Target, a head-tail adaptor protein from Rhodobacterales, possibly one domain of it: MNAFATAMNMIFTDPNMAMDAIWFTGGTGPGVAIRVIRKSSDEITPFGAGRIQSETTQIDARVADMPTPASGDQIRIGQEDFILQGDPKLDRERLIWTLNTRTP
Binder, the starting nanobody: QVQLVESGGGLVQAGGSLRLSCTASGRTDSLFFMAWFRQAPGKEREFLATVVLRTGRTYYMDSVKGRFTISRDKGKNTVYLQMDSLKPEDTAVYYCTARSDGYGYGSYWGQGTQVTVSS

The two are predicted to dock like this:
């Protein structure tokens, strides 16, 4: 078992850090319940040039919850849908996917 | 890359206290959390506590909850492990660790600092 798995599990199960989501392979089927951390891109630019109205949202998910993410998969968080775009990025220790997404 | 340097280890009598420090340097702006592990002779590394750097939220293993406190210095990339009510079974090499956020990053480990608790 990877040394950091316990720490990541504690973080991802904390409702103050992570949220419930559903992962759909290819955007269809019954989906799989997972926990994710959502990153807001409009908080990256606090300067008065306005917030970036980004269609791209980064989502982190545990490899154990989402072993085979692929471009075109869908993640639903509450009432919002996100489509995975590009190759999912796996960290060096193979614990976390970083997912770039767009809105449908 | 990130470098981690621990300090504060040493010899202490049972019931005593020590405070470990860990300073991160290098490309620290992407760090997600910092954590403490320990490894006693002949045992596997044991996760102890972690702090998420953006939010300050802390998490502890039951074996140290109530005795150890992880904290961070706001404005610095330094975390601390306050260890109170030390027991001989706390004798170990203590490692500072950090994990980055985003793609292309991973986990980082310090060299370790020895803590020895005598009875």

Head-tail adaptors help join the DNA-filled head of a tailed phage to its tail. Residues in both chains are numbered by simple count along the sequence shown, not by an antibody numbering scheme. Every structure here is modelled, and every effect on binding is a computed estimate, drawn from how a structure prediction model scores the interface; nothing is measured, and whether any of these nanobodies really binds is unknown.

The site on the target has two characters. One part is greasy: Phe4, Ala7, Met8, Met10 and Ile11 lie in helices, with Met17 in a nearby loop. The other is polar and charged: Asp14 and Asn16 sit near the greasy part, while Lys39, Asp60, Lys89, Asp91, Arg92 and Glu93 line the loops and strand beyond it.

The nanobody meets the greasy part with Phe32 and Phe33 of CDR1, Val52 of CDR2, and the framework residues Phe37, Phe47 and Trp109. In CDR2, Arg57 pairs with target Asp14, and Tyr59 hydrogen-bonds to the same residue. In CDR3, Arg99 forms salt bridges with Asp91 and Glu93, Asp101 forms one with Lys39, and Ser107 hydrogen-bonds to Glu93. This starting nanobody is the first reference; a substitution is carried forward only when its variant is predicted to bind better than the current reference.

The first variant carries p.Leu31Ile, in CDR1. Predicted affinity is essentially unchanged, and the reference stays. Neither Leu31 nor its replacement has a steady contact with the target. The two side chains are also alike in size and greasiness, so little change is a reasonable result.

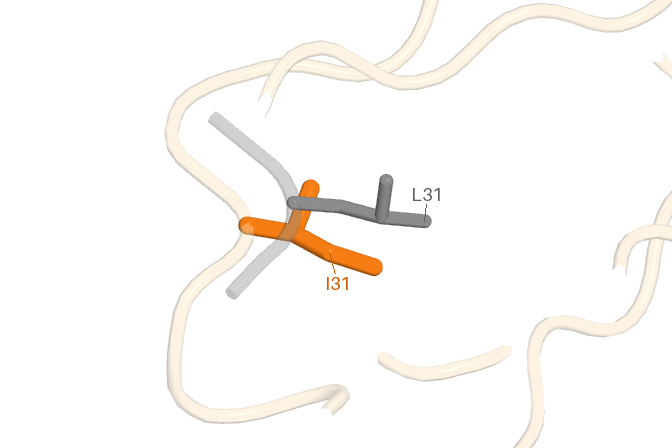
Close-up of p.Leu31Ile, with the old side chain gray, the new one orange and target residues blue; no target residue is close enough to be drawn. In every panel, a dashed line is a polar contact in that particular model; the discussion ignores those that don't recur across predictions.

In CDR3, p.Gly106Glu puts an acid where there is no side chain. It is expected to make no real difference, so the reference stays. Gly106 only grazes target Arg92, and Glu106 has no steady contact at all. Around it, Tyr105 gains a hydrogen bond to Asp60, while Arg99 loses its salt bridge with Glu93 and Ser107 its hydrogen bond to the same residue. Gains and losses may roughly cancel.

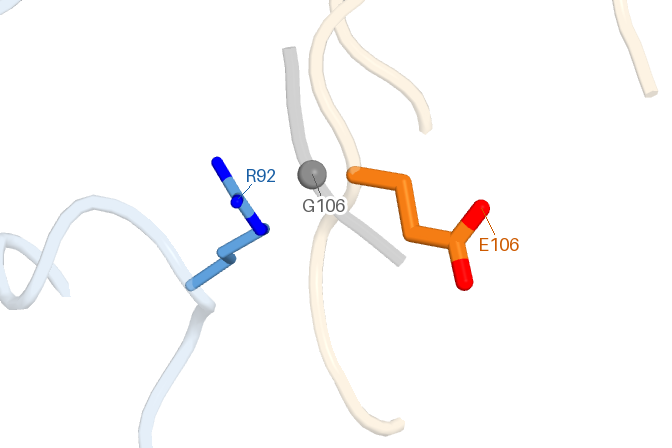
Close-up of p.Gly106Glu beside target Arg92.

The variant with p.Tyr103Gln, also in CDR3, comes out level with the reference, which is kept. Tyr103 lies against target Lys89; the smaller, non-aromatic glutamine makes only slight contact there. Arg99 meanwhile gains packing against Phe4. The contact with Lys89 seems to contribute little on its own.

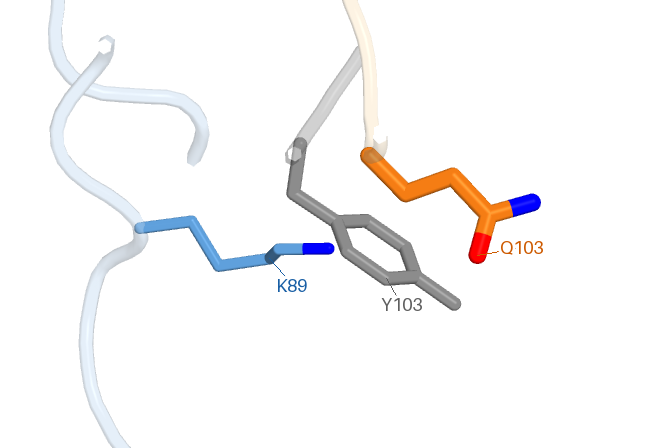
Close-up of p.Tyr103Gln beside target Lys89.

With p.Phe33Leu, in CDR1, predicted affinity is higher, and Leu33 becomes part of the reference. At first sight the contacts argue the other way. Phe33 packs against Phe4, Ala7, Met8 and Ile11, whereas Leu33 touches Phe4, Met8 and Ile11 only lightly, and Phe47 lets go of Met10. In CDR3, however, Arg99 now packs on Phe4 and Tyr105 on Asp91. Perhaps the smaller side chain, still greasy, lets the rest of the interface settle better.

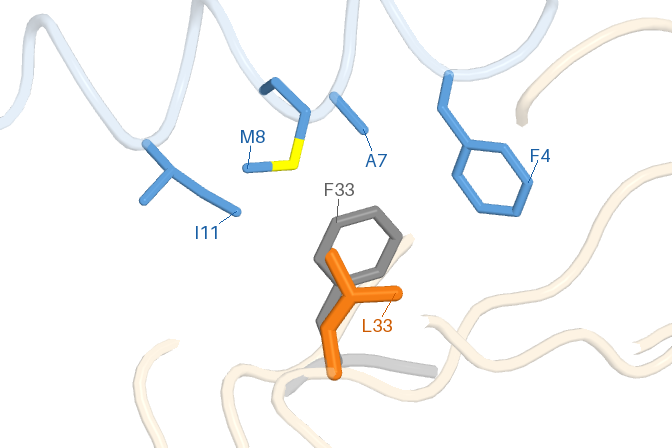
Close-up of p.Phe33Leu with target residues Phe4, Ala7, Met8 and Ile11.

For p.Thr55Pro, in CDR2, no meaningful change is predicted, and the reference is retained. Thr55 packs against target Met17, and so does Pro55. The one contact this position makes survives the substitution, which fits the flat result.

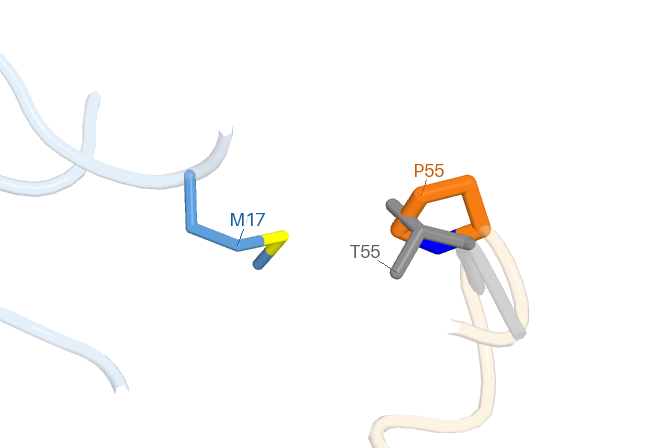
Close-up of p.Thr55Pro beside target Met17.

A few residues along in CDR2, p.Tyr59Ile is expected to hurt binding, so Tyr59 stays. The tyrosine packs on Met10, Ile11 and Asp14 and hydrogen-bonds to Asp14. Isoleucine keeps that packing and adds Met17, but it cannot make the hydrogen bond. The whole pose also shifts, and Phe32 and Val52 both lose contact with Ile11. A likely reason is that a purely greasy side chain leaves the acidic Asp14 without a polar partner.

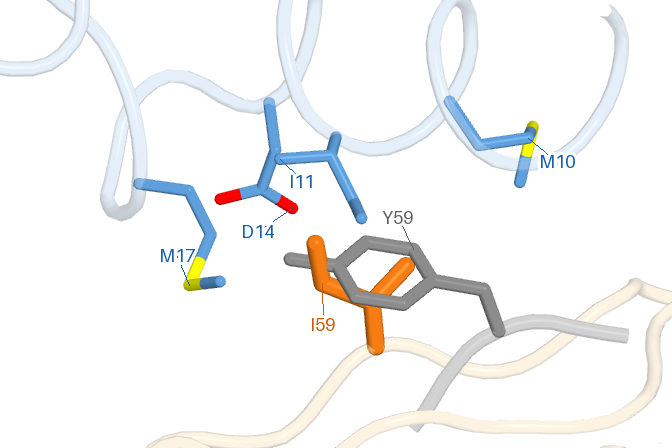
Close-up of p.Tyr59Ile with target residues Met10, Ile11, Asp14 and Met17.

Back in CDR3, p.Gly104Arg is predicted to improve affinity, and Arg104 joins Leu33 in the reference. The gain is hard to read from the model. Gly104 has no steady contact, Arg104 makes only a glancing one with Arg92, which carries the same charge, and Tyr105 gives up its packing on Asp91. The contacts do not account for the improvement.

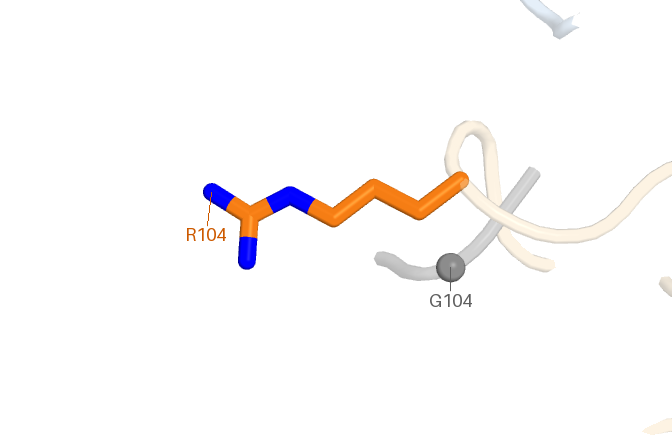
Close-up of p.Gly104Arg; no target residue is close enough to be drawn.

The substitution p.Gly106Glu can now be tried again, on a reference that carries Leu33 and Arg104. This time predicted affinity is lower, and Gly106 is kept. Yet the local picture looks attractive: the glycine only brushes Arg92 and Glu93, while Glu106 forms a salt bridge with Arg92. A new salt bridge in a model is evidently no guarantee of a better prediction, and nothing in the contacts shows what offsets it.

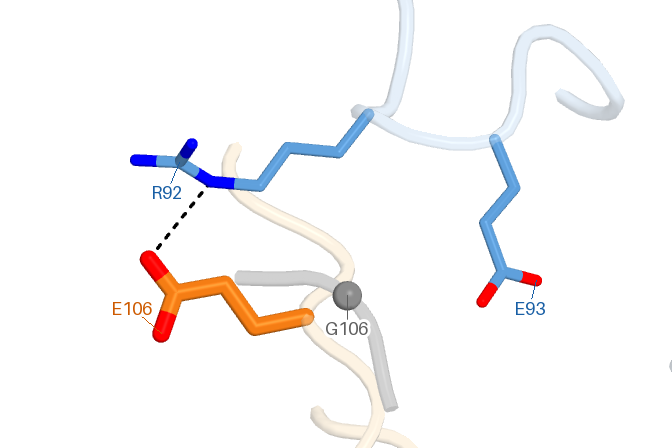
Close-up of p.Gly106Glu with target residues Arg92 and Glu93.

In CDR2, p.Arg57Glu is expected to hurt badly, and the reference stands. Arg57 packs on Asn16 and Met17 in this reference, and in the starting design it also pairs with Asp14. With Glu57 the model no longer settles on a trustworthy arrangement of the two chains, so there are no new contacts to interpret. Reversing the charge near Asp14 probably replaces attraction with repulsion.

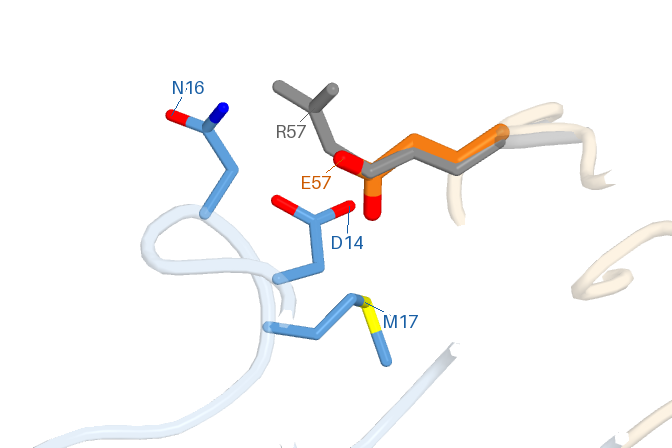
Close-up of p.Arg57Glu, laid onto the earlier design's pose, with target residues Asp14, Asn16 and Met17.

The variant p.Gly102Glu, in CDR3, has higher predicted affinity, and Glu102 enters the reference beside Leu33 and Arg104. Neither the glycine nor the glutamate has a steady contact with the target. What changes is next door: Asp101 swaps its salt bridge with Lys39 for a hydrogen bond from its backbone to that lysine, and Tyr103 packs on Asp91. These shifts do not clearly explain the gain.

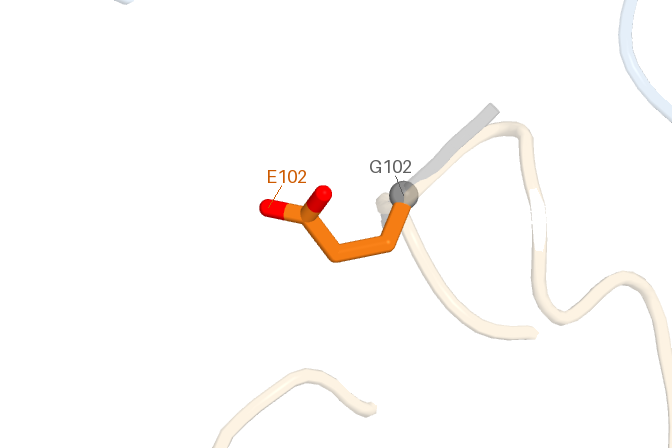
Close-up of p.Gly102Glu; no target residue is close enough to be drawn.

Near the end of CDR3, p.Ser107Ala is predicted to weaken binding, so the serine remains. Ser107 packs on Phe4 and hydrogen-bonds to Glu93. Ala107 keeps the packing, and its backbone still hydrogen-bonds to Glu93, but the hydroxyl group is gone. Losing that small polar group beside an acid is the likeliest cost.

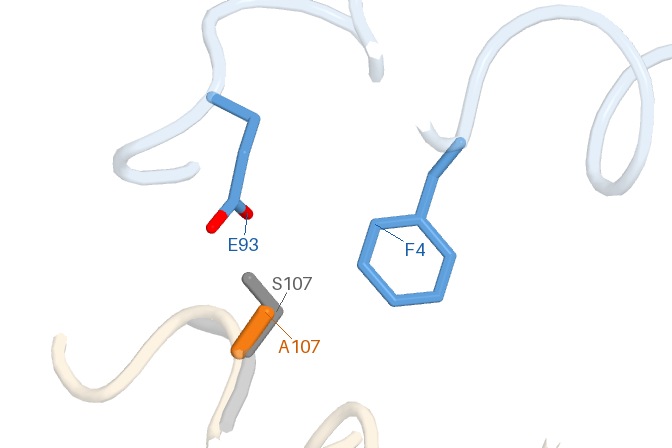
Close-up of p.Ser107Ala with target residues Phe4 and Glu93.

Once more p.Gly106Glu is made, now with Glu102 also present in the reference. Here it is expected to help, and Glu106 is carried forward. The glycine has no steady contact, whereas Glu106 packs on Arg92 and forms a salt bridge with it. Asp101 regains its salt bridge with Lys39, although Arg99 trades its own salt bridge with Glu93 for packing. Opposite charges suit each other at Arg92, but the same pairing appears in the preceding, weaker Glu106 variant. The references for those two tests differ only by Glu102, so the benefit depends on context.

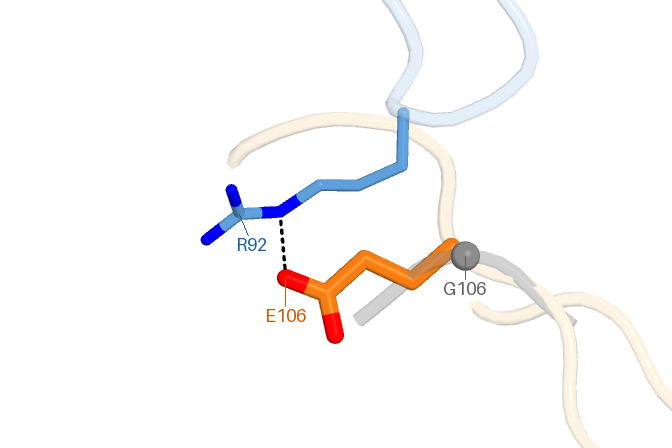
Close-up of p.Gly106Glu beside target Arg92.

With p.Tyr105Met, in CDR3, predicted affinity is much lower, and the tyrosine stays. Tyr105 packs on Met8, Asp60, Asp91 and Ile96, hydrogen-bonds to Asp60, and shares a backbone-to-backbone hydrogen bond with Arg92. Met105 keeps only the packing on Asp91 and Ile96. Methionine is greasy enough for Ile96 but offers nothing polar to Asp60, which probably accounts for part of the loss.

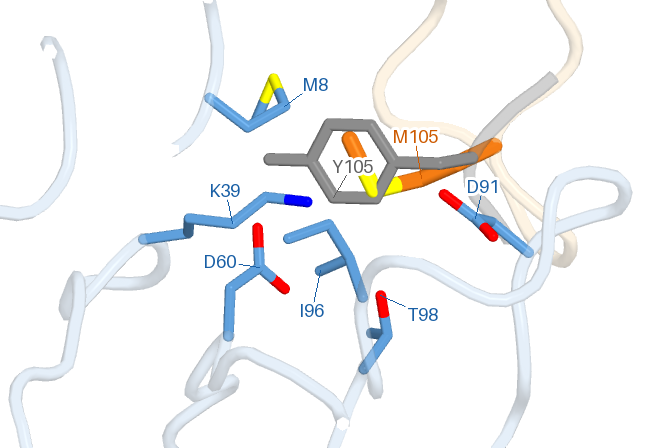
Close-up of p.Tyr105Met with target residues Met8, Lys39, Asp60, Asp91, Ile96 and Thr98.

At the position where alanine has been tried, p.Ser107Phe is expected to hurt severely, and Ser107 is kept. The phenylalanine still packs on Phe4 and Glu93 and adds Asp91, but the hydrogen bond to Glu93 disappears. Arg104 also loses its packing on Leu90 and its hydrogen bond to that residue's backbone. A large, greasy ring seems a poor match for a spot flanked by acids.

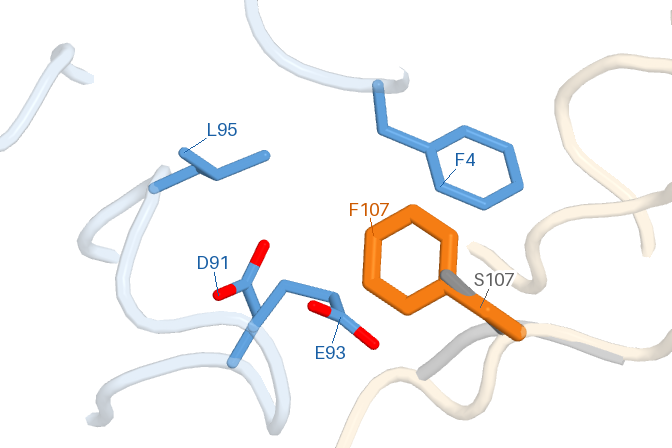
Close-up of p.Ser107Phe with target residues Phe4, Asp91, Glu93 and Leu95.

The CDR3 substitution p.Arg99Lys keeps the positive charge, yet predicted affinity falls a long way and the reference is unchanged. Arg99 packs on Phe4 and Glu93 and forms a salt bridge with Asp91. Lys99 reaches salt bridges with both Asp91 and Glu93 and packs on Phe4 and Met8. Elsewhere, Asp101 loses its salt bridge with Lys39 and Tyr103 its packing on Lys89. Charge alone is evidently not enough here, though the direct contacts do not show why arginine is so strongly preferred.

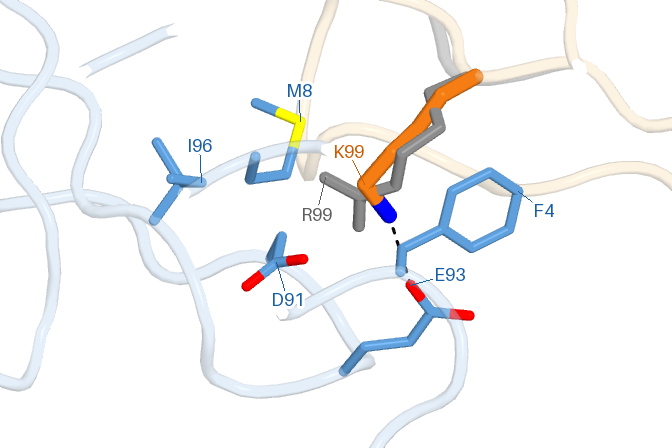
Close-up of p.Arg99Lys with target residues Phe4, Met8, Asp91, Glu93 and Ile96.

In CDR2, p.Val52Ile is a small change with a large expected penalty, and valine stays in the reference. Both side chains pack on Ile11 and Met17. Around the isoleucine, though, Thr55 loses Met17, Arg104 loses its packing on Leu90, and Asp101 loses its salt bridge with Lys39. The extra carbon may be more than this snug spot can hold.

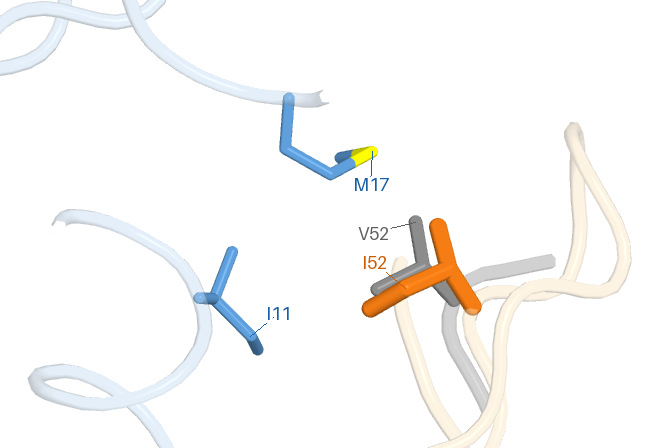
Close-up of p.Val52Ile with target residues Ile11 and Met17.

The best design overall is therefore the reference carrying p.Phe33Leu + p.Gly102Glu + p.Gly104Arg + p.Gly106Glu. Its predicted affinity is far higher than that of the starting nanobody, and the model is confident of its interface.

Best design: QVQLVESGGGLVQAGGSLRLSCTASGRTDSLFLMAWFRQAPGKEREFLATVVLRTGRTYYMDSVKGRFTISRDKGKNTVYLQMDSLKPEDTAVYYCTARSDEYRYESYWGQGTQVTVSS

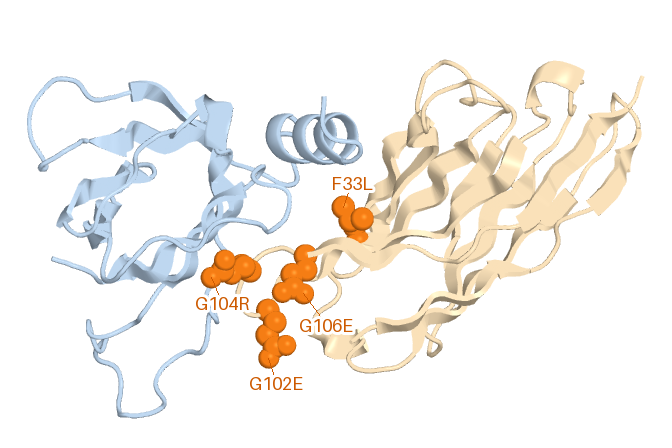
The whole final complex, with the target pale blue, the binder pale orange and the side chains that differ from the start shown as orange spheres.

What does this target want from a binder? On the greasy part, the predictions favor compact side chains: leucine over phenylalanine at position 33, and valine over even isoleucine at 52. Phe32, Phe37, Phe47 and Trp109 also cover this surface, but they are never varied, so their importance remains an inference from contacts.

Near target Asp14, the predictions favor a positive charge at 57 and a tyrosine at 59, which packs and hydrogen-bonds at once. An acid at 57 is the thing to avoid, and a purely greasy residue at 59 costs affinity.

In CDR3, position 99 calls for arginine specifically, since lysine fares far worse despite its salt bridges. Position 105 favors tyrosine, which combines packing with a hydrogen bond to Asp60. Position 107 favors a small polar residue beside Glu93: alanine loses ground, and phenylalanine loses much more.

Glutamate at 102 and arginine at 104 are both favored, for reasons the contacts leave open. Glutamate at 106 can pair with Arg92, but it is favored only once Glu102 is in place, so it is best tested in the background where it will be used. Positions 31, 55 and 103 tolerate the single substitutions tried there, which makes them reasonable places to adjust other properties.